Mutating a nanobody against a Mesomycoplasma YlxR family protein

The surface that this nanobody covers on the YlxR family protein from Mesomycoplasma is mostly helical, with loop residues at its edges. It mixes hydrophobic side chains with acidic and basic ones. Every structure and outcome here is computed, so the labels reflect how the interface fares in a model and not any measured affinity.

Target sequence: MNLNYNRKCIVCQQVLHVTKLLRFVYKNKQVSIDDLSQNSKISGRGAYVCKQEDQIALLFKKRLLNRSFKTKINSEIYEQLLVEVEKNGQKRTP

Starting nanobody: EVQLVESGGGLVQAGGSLRLSCAASGFTSILKSTYWYRQAPGKEREWVAAITFNDKTRYADSVKGRFTISRDNSKNTVYLQMNSLKPEDTAVYYCNVRAHRVFGPAENYWGQGTQVTVSS

Structure prediction before any mutation:
Amino acid sequence: MNLNYNRKCIVCQQVLHVTKLLRFVYKNKQVSIDDLSQNSKISGRGAYVCKQEDQIALLFKKRLLNRSFKTKINSEIYEQLLVEVEKNGQKRTP
Amino acid sequence: EVQLVESGGGLVQAGGSLRLSCAASGFTSILKSTYWYRQAPGKEREWVAAITFNDKTRYADSVKGRFTISRDNSKNTVYLQMNSLKPEDTAVYYCNVRAHRVFGPAENYWGQGTQVTVSS
């Protein structure tokens, strides 16, 4: 997949190149994090947020994916996603 | 500087109530989960209640229906309302704050503990 496109951040509303954004994917009542650097883009509705600590933290604090995906996403899912984001940040920050 | 200040412990008759407070200051993260633990003499520390960074609450079976955890964001304080207290609730109660970092592991902080004594 060509990663040469822009998307709007759901927190700050700025339109940025997707390499500056983290993508959350909603499909089959599940939410996952799409690593666009590996393979083809994960199929499903996407929500994008700047790769900035304060914006990602706000997403989790305020459950902003609920509005983006037009569904109530369990608190337990947000807890699991935060663990996944923290783990991915460790791998990307040598 | 990060500080956790616990208060509200004391001596109370069985059937009585107490409200514990865990006041936090100096944290930079808005993603804080708070846990209450307790430790009775000669026993291992046990989990009591939790309130997550997005306000989900959970309770140990031994306290469900009697204890309520809550958060006041304007005061950076988490409360444990303890009703219908029993002698077996006697313990030192500790708050633990897990401050979540988006890019890195969470940091854990502990309070000093506050004594709760329930007399029969």

Residues are numbered sequentially along each chain, without an antibody numbering scheme. In the starting model, the binder's CDR1 loop places I30 and L31 against target A57 and K61. In CDR2, F53 rests on target F60, E79 and L82, while K56 and R58 pair with target glutamates. In CDR3, H100 hydrogen-bonds to target E86, and V102 and F103 lie against target E53 and I56. All mutations are in the binder, and each mutant is built on, and compared with, the best design so far.

1. How does T52Y + K56H + R101H change binding to the target? Prediction: it erodes binding. In CDR2, Y52 packs against target E79 and H56 hydrogen-bonds to it, but the salt bridge from K56 to target E76 is gone. Binder R58 also loses its bridge to target E79, and F53 its backbone hydrogen bond to target K61. Position 101 stays marginal. Mostly neutral histidine may be a poor substitute for lysine beside these acids.

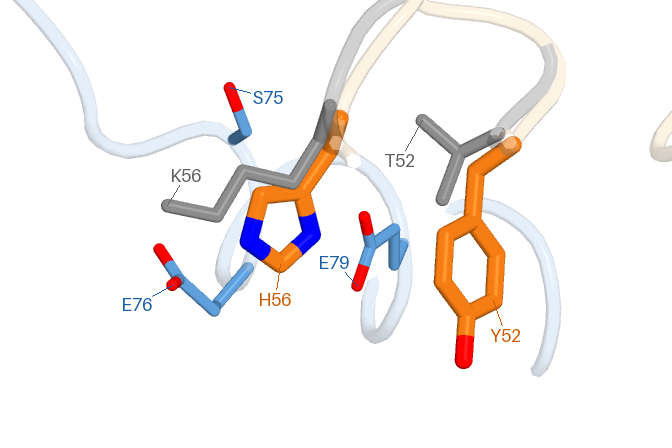
K56H and T52Y near target S75, E76 and E79, with old side chains in gray, new ones in orange and target residues in blue. Only one of the repeated predictions is pictured each time, with dashes for its possible hydrogen bonds; a bond that most other predictions lack is treated as absent in the text.

2. Is binding tighter or looser after F53W + N54D? Prediction: looser. W53 keeps the phenylalanine's contacts and adds target Y78, while binder D54 and D55 form salt bridges with target R63 and K61. However, D54 sits close to the like charge of target E79, and binder R58 loses its bridge to target E76. These costs may outweigh the gains.

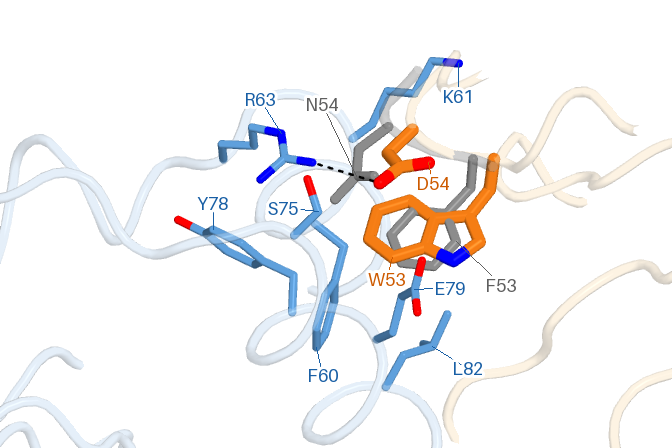
F53W and N54D among target F60, K61, R63, Y78, E79 and L82.

3. Where does N54L + K56R + H100R rank against the best design so far? Prediction: above it, so all three mutations are carried forward. L54 keeps the backbone hydrogen bond to target R63 and extends its packing to target K61, S75 and Y78. R56 lies along target S75, E76 and E79, with its salt bridge now to E79. In CDR3, R100 turns a hydrogen bond with target E86 into a salt bridge.

Binder T52 also gains a hydrogen bond to target E79, although L31 and F53 slip off target F60 and R58 lets go of target E76. Leucine plausibly suits the nonpolar parts of its neighbors, and arginine the acids, but their separate shares are unknown.

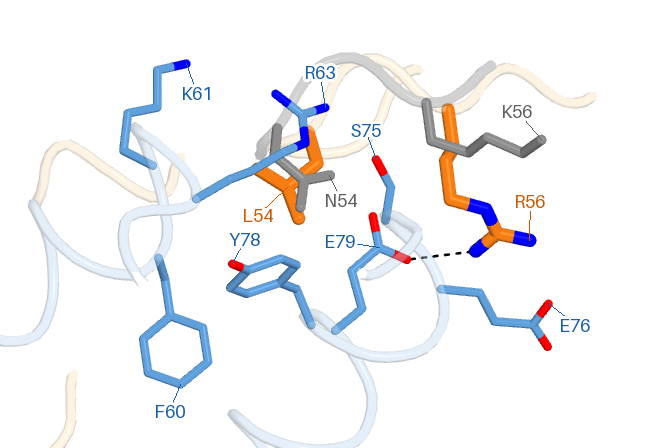
N54L and K56R beside target K61, R63, S75, E76, Y78 and E79.

4. Following R101E + F103H, how does the binder compare with the best design so far? Prediction: it binds far worse, with no reliable placement on the target. R101 only grazes target E53 and E86, whereas F103 packs against target K51, Q52, E53, I56 and G89. A smaller, more polar ring may fill that site poorly, and a glutamate near two acids could add repulsion.

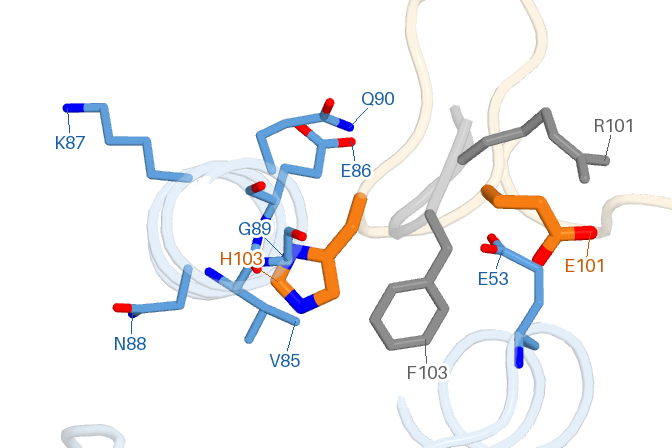
F103H and R101E laid onto the earlier design's pose, near target E53, V85, E86, G89 and Q90.

5. Is the effect of R100L + R101Y + G104L on affinity positive, negative or null? Prediction: about null, and the mutations are not kept. L100 still packs on target L82 but cannot form the salt bridge to target E86. Y101 settles against target E53, L104 makes little contact, and binder F53 and V102 pick up target F60 and A57. The added packing may offset the lost charge pair.

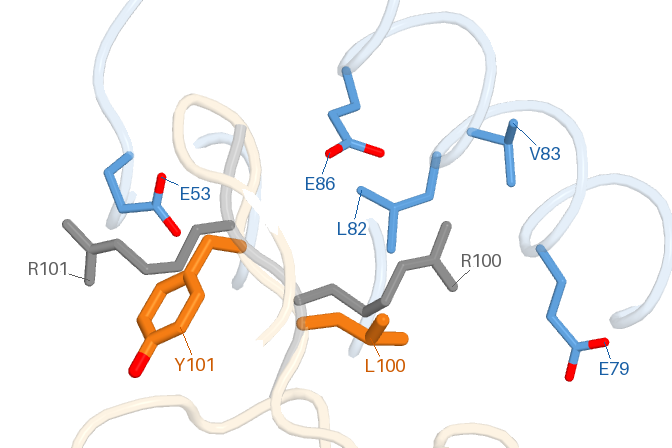
R100L and R101Y near target E53, L82, V83 and E86.

6. What does L31V + L54F do to binding? Prediction: it severely impairs binding, leaving the docking uncertain. Before the change, L31 reaches target A57, K61 and L82, and L54 fits among target K61, R63, S75 and Y78. Valine may be too short for the first site, or phenylalanine too bulky for the second, though both are hydrophobic.

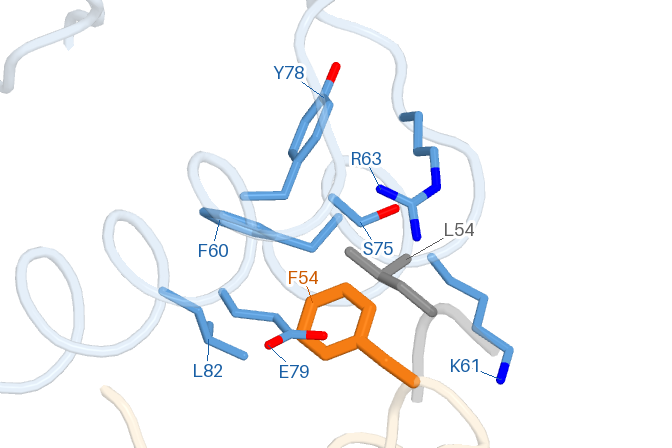
L54F among target F60, K61, R63, S75 and Y78.

7. How does S33T + L54S + R56K alter binding? Prediction: it erodes binding. S54 keeps the backbone hydrogen bond to target R63 and adds a hydrogen bond to target E79, but gives up the leucine's packing. K56 only brushes target S75 and E79, without the arginine's salt bridge. Position 33 has no lasting contact either way, so the thinner CDR2 interface is the likelier cause.

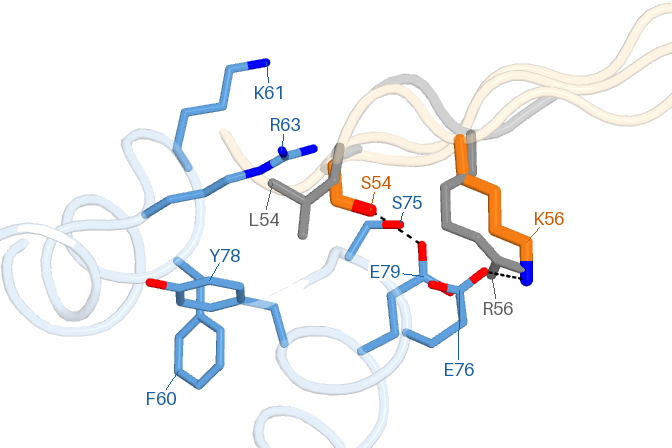
L54S and R56K beside target K61, R63, S75, Y78 and E79.

8. Tighter or looser binding after R100H + V102H? Prediction: much looser, with no dependable pose. The mutant gives up the arginine that pairs with target E86 and puts a polar ring where V102 packs against target I56 and V85. The starting design docks with H100, which casts more suspicion on V102H, though this pair cannot settle the matter.

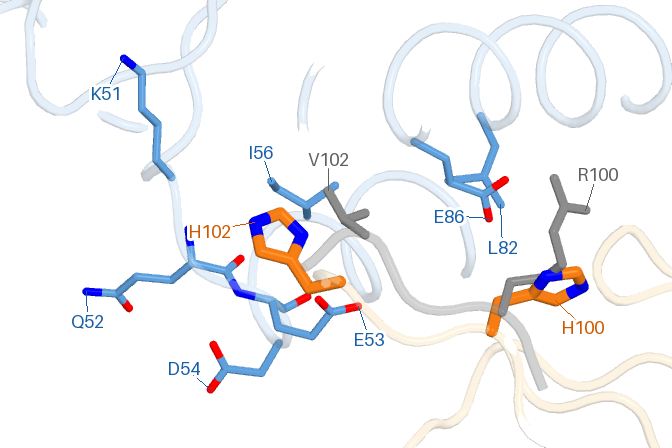
V102H and R100H laid onto the earlier design's pose, near target E53, I56, L82 and E86.

9. How should L31R + R56F + F103W be ranked against the best design so far? Prediction: far below it, and no convincing complex emerges. All three binder loops change. R31 brings a positive charge to a largely nonpolar site beside target K61, F56 cannot form a salt bridge with target E79, and W103 enlarges the ring next to target I56. Any of these could be responsible.

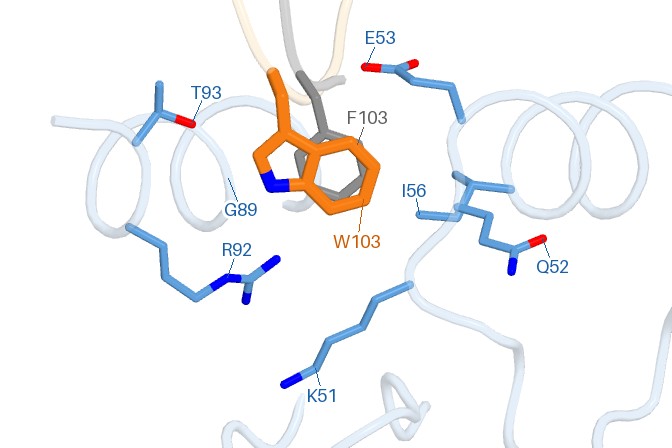
F103W beside target K51, Q52, E53, I56 and G89.

10. With L54G + R58N, how does the binder compare with the best design so far? Prediction: it binds worse. G54 retains the backbone hydrogen bond to target R63 but has no side chain to pack. Binder T52 and V102 lose their packing on target E79 and V85, and F53 its backbone bond to target K61. Position 58 has no steady contact before or after, which points to the missing leucine as the likelier cause.

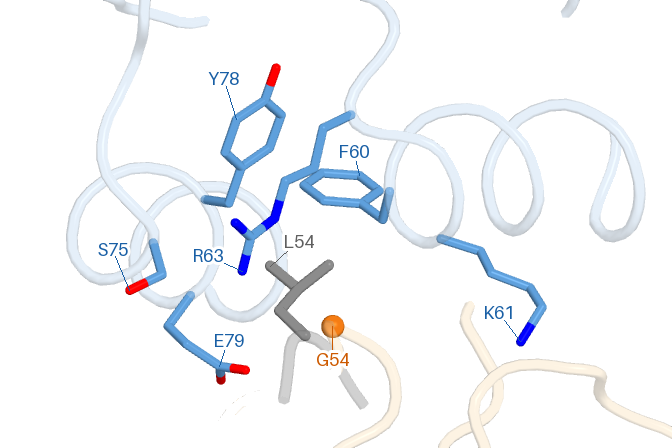
L54G near target K61, R63, S75 and Y78.

11. Is the effect of R98N + G104E on affinity positive, negative or null? Prediction: positive, and both CDR3 mutations are carried forward. Neither R98 nor N98 holds a steady contact with the target. G104 grazes target Q90, and E104 merely grazes target E53 as well. The contacts do not explain the gain; a change in loop shape or overall charge is possible.

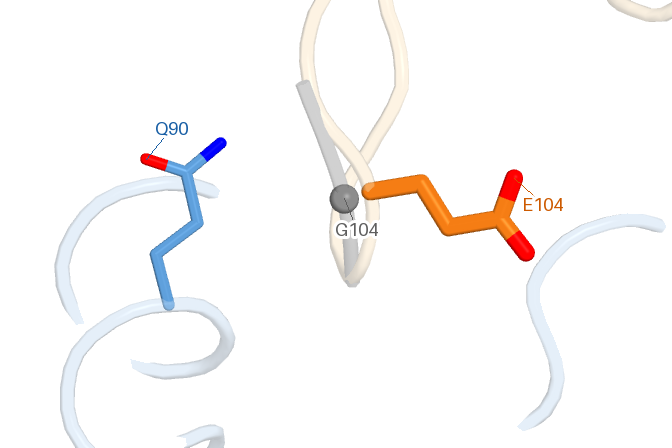
G104E beside target Q90.

12. What does K32L do to binding? Prediction: it leaves binding essentially unchanged, so K32 stays. Neither side chain at this CDR1 position engages the target steadily, and the only addition is packing of binder V102 on target E53. Extra hydrophobicity presumably earns little where it has nothing to rest against.

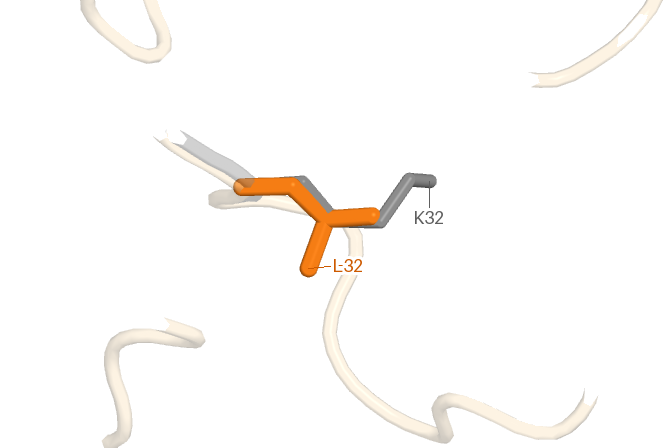
K32L, with no target residue close enough to be drawn.

13. How does L31K + L54K + V102I change binding? Prediction: it erodes binding sharply, and the binder finds no settled position. Both leucines pack against target K61, and L54 also against target R63, so lysines here would face like charges. I102 also adds bulk where valine meets target I56 and V85. Repulsion and crowding are both plausible.

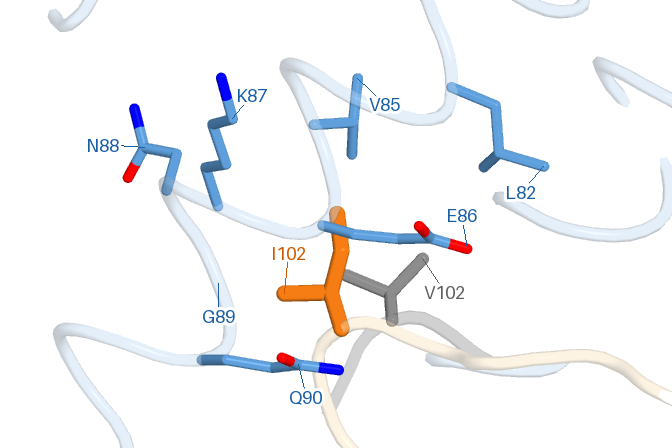
V102I laid onto the earlier design's pose, near target L82, V85, E86 and Q90.

14. Is binding tighter or looser after R100E + V102W + F103W? Prediction: much looser, and in a different pose. E100 loses the contacts with target L82 and E86, an acid it would now repel, and instead makes a backbone hydrogen bond to target G89. W102 leaves target I56 and V85 for target L22, I33, D35 and K87, while W103 keeps much of the old site and adds target L22 and V85. The new contacts probably reflect a displaced loop more than a good fit.

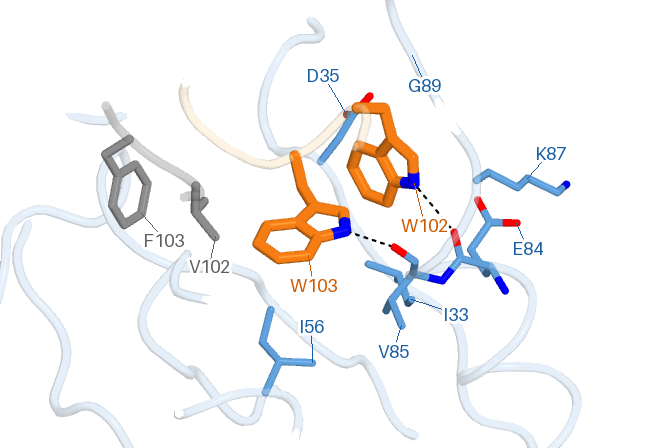
V102W and F103W, with the old binder laid onto the mutant's pose, near target I33, D35, I56, V85 and K87.

15. Where does R101I + V102D + F103Y rank against the best design so far? Prediction: far below it, with no trustworthy pose. The mutant replaces R101, which now packs on target E53, and adds a hydroxyl to the closely surrounded ring at 103. D102 looks the most costly, since it would put a charge against hydrophobic target I56 and V85, close to acidic E53. Its effect is not isolated, however.

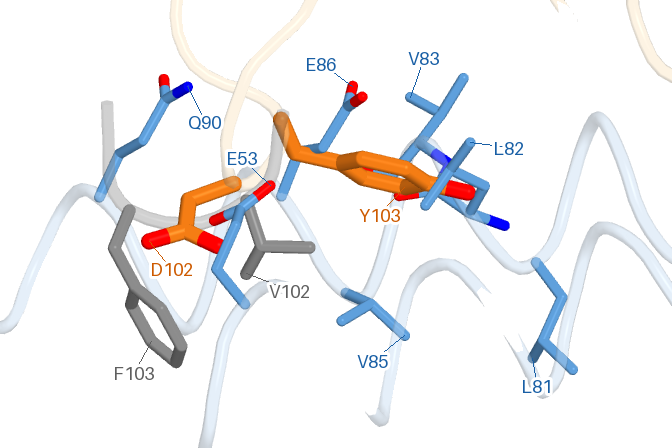
F103Y and V102D laid onto the earlier design's pose, near target E53, L82, V85, E86 and Q90.

16. Following L31F + R101K + V102I, how does the binder compare with the best design so far? Prediction: it binds far worse, and its placement is unresolved. Each mutation is chemically conservative, and K101 keeps a positive charge near target E53. Yet F31 needs more room among target A57, K61 and L82, as does I102 against target I56 and V85. One or both sites may be sensitive to size and shape.

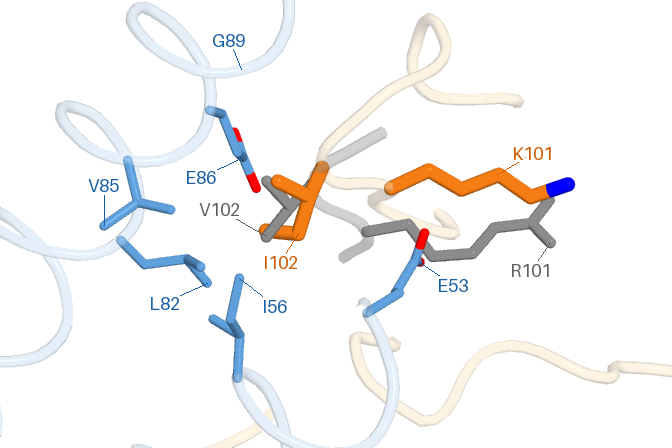
V102I and R101K near target E53, I56, V85 and E86.

17. Is the effect of S33D on affinity positive, negative or null? Prediction: positive, so it is carried forward. As a lone mutation it can take the credit, but neither serine nor aspartate touches the target steadily, and the contacts offer no explanation. An indirect effect on CDR1 shape or on longer-range electrostatics is conceivable.

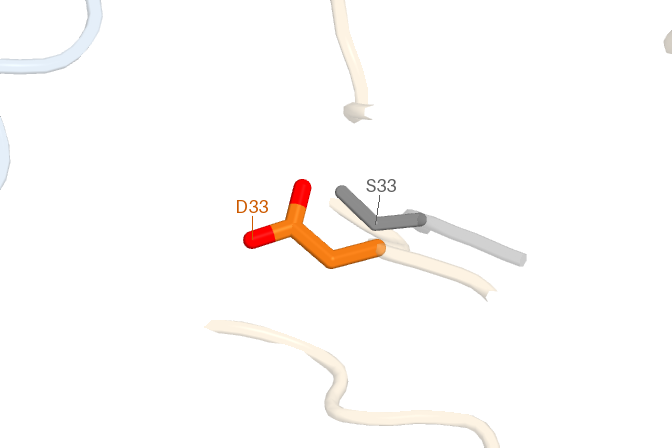
S33D, with no target residue near enough to be shown.

18. What does F53L + R56K + E104N do to binding? Prediction: it greatly impairs binding. L53 keeps target L82 and the backbone bond to target K61, but loses the ring's packing on target F60 and E79. K56 forms a salt bridge with target E76 in place of the arginine's broad packing and bridge to E79. Binder L31 also loses target F60 and K61, and L54 loses K61. Since N104 preserves the backbone bond to target Q90, the two CDR2 mutations are the likelier cause.

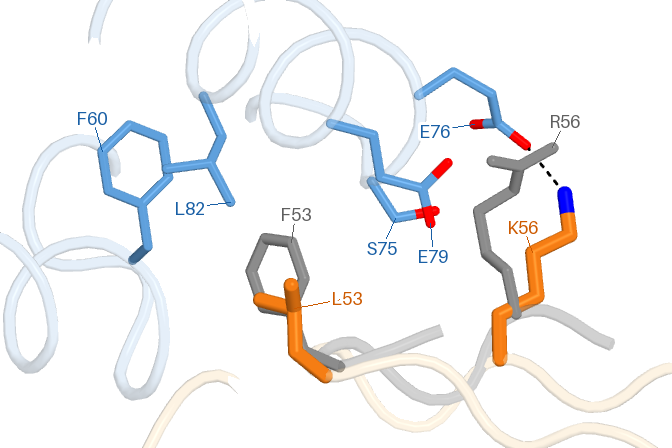
F53L and R56K beside target F60, S75, E76, E79 and L82.

The best design overall is mutant 17, which carries S33D + N54L + K56R + R98N + H100R + G104E. It is predicted to bind far better than the starting nanobody, and its interface is modelled with confidence.

Final sequence: EVQLVESGGGLVQAGGSLRLSCAASGFTSILKDTYWYRQAPGKEREWVAAITFLDRTRYADSVKGRFTISRDNSKNTVYLQMNSLKPEDTAVYYCNVNARRVFEPAENYWGQGTQVTVSS

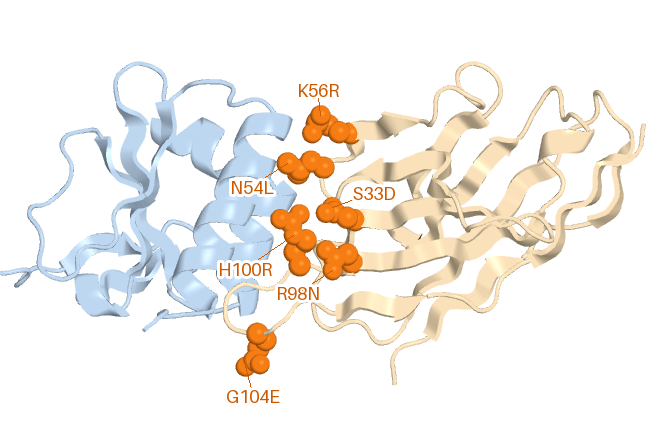
The final complex, with the target in pale blue, the binder in pale orange and the side chains that differ from the start as orange spheres.

For this target, the predictions favor a closely fitted hydrophobic core. Binder L31 and aromatic F53 cover target F60 and L82, with I30 alongside on target A57 and K61. A leucine at 54 packs among target K61, R63, S75 and Y78. In CDR3, small, nonpolar V102 meets target I56 and V85, and F103 lies across target K51, Q52, E53, I56 and G89, while the loop's backbone bonds to target E53 and Q90.

Around that core, they favor arginine at 56 for target E79, supported by a hydrogen bond from T52. Arginine at 100 suits target E86, although a mutant with leucine there and other CDR3 changes holds level. D33, and N98 together with E104, improve predicted binding without an evident side-chain partner.

The predictions argue against charged or differently sized residues at 31, 54 and 102, against replacing the phenylalanines at 53 and 103 or the arginine at 56, and against an acid facing target E86. Every mutant that alters L31, V102 or F103 fares far worse in the model. Each of those carries several mutations, so the advice rests on recurring patterns and not on isolated effects.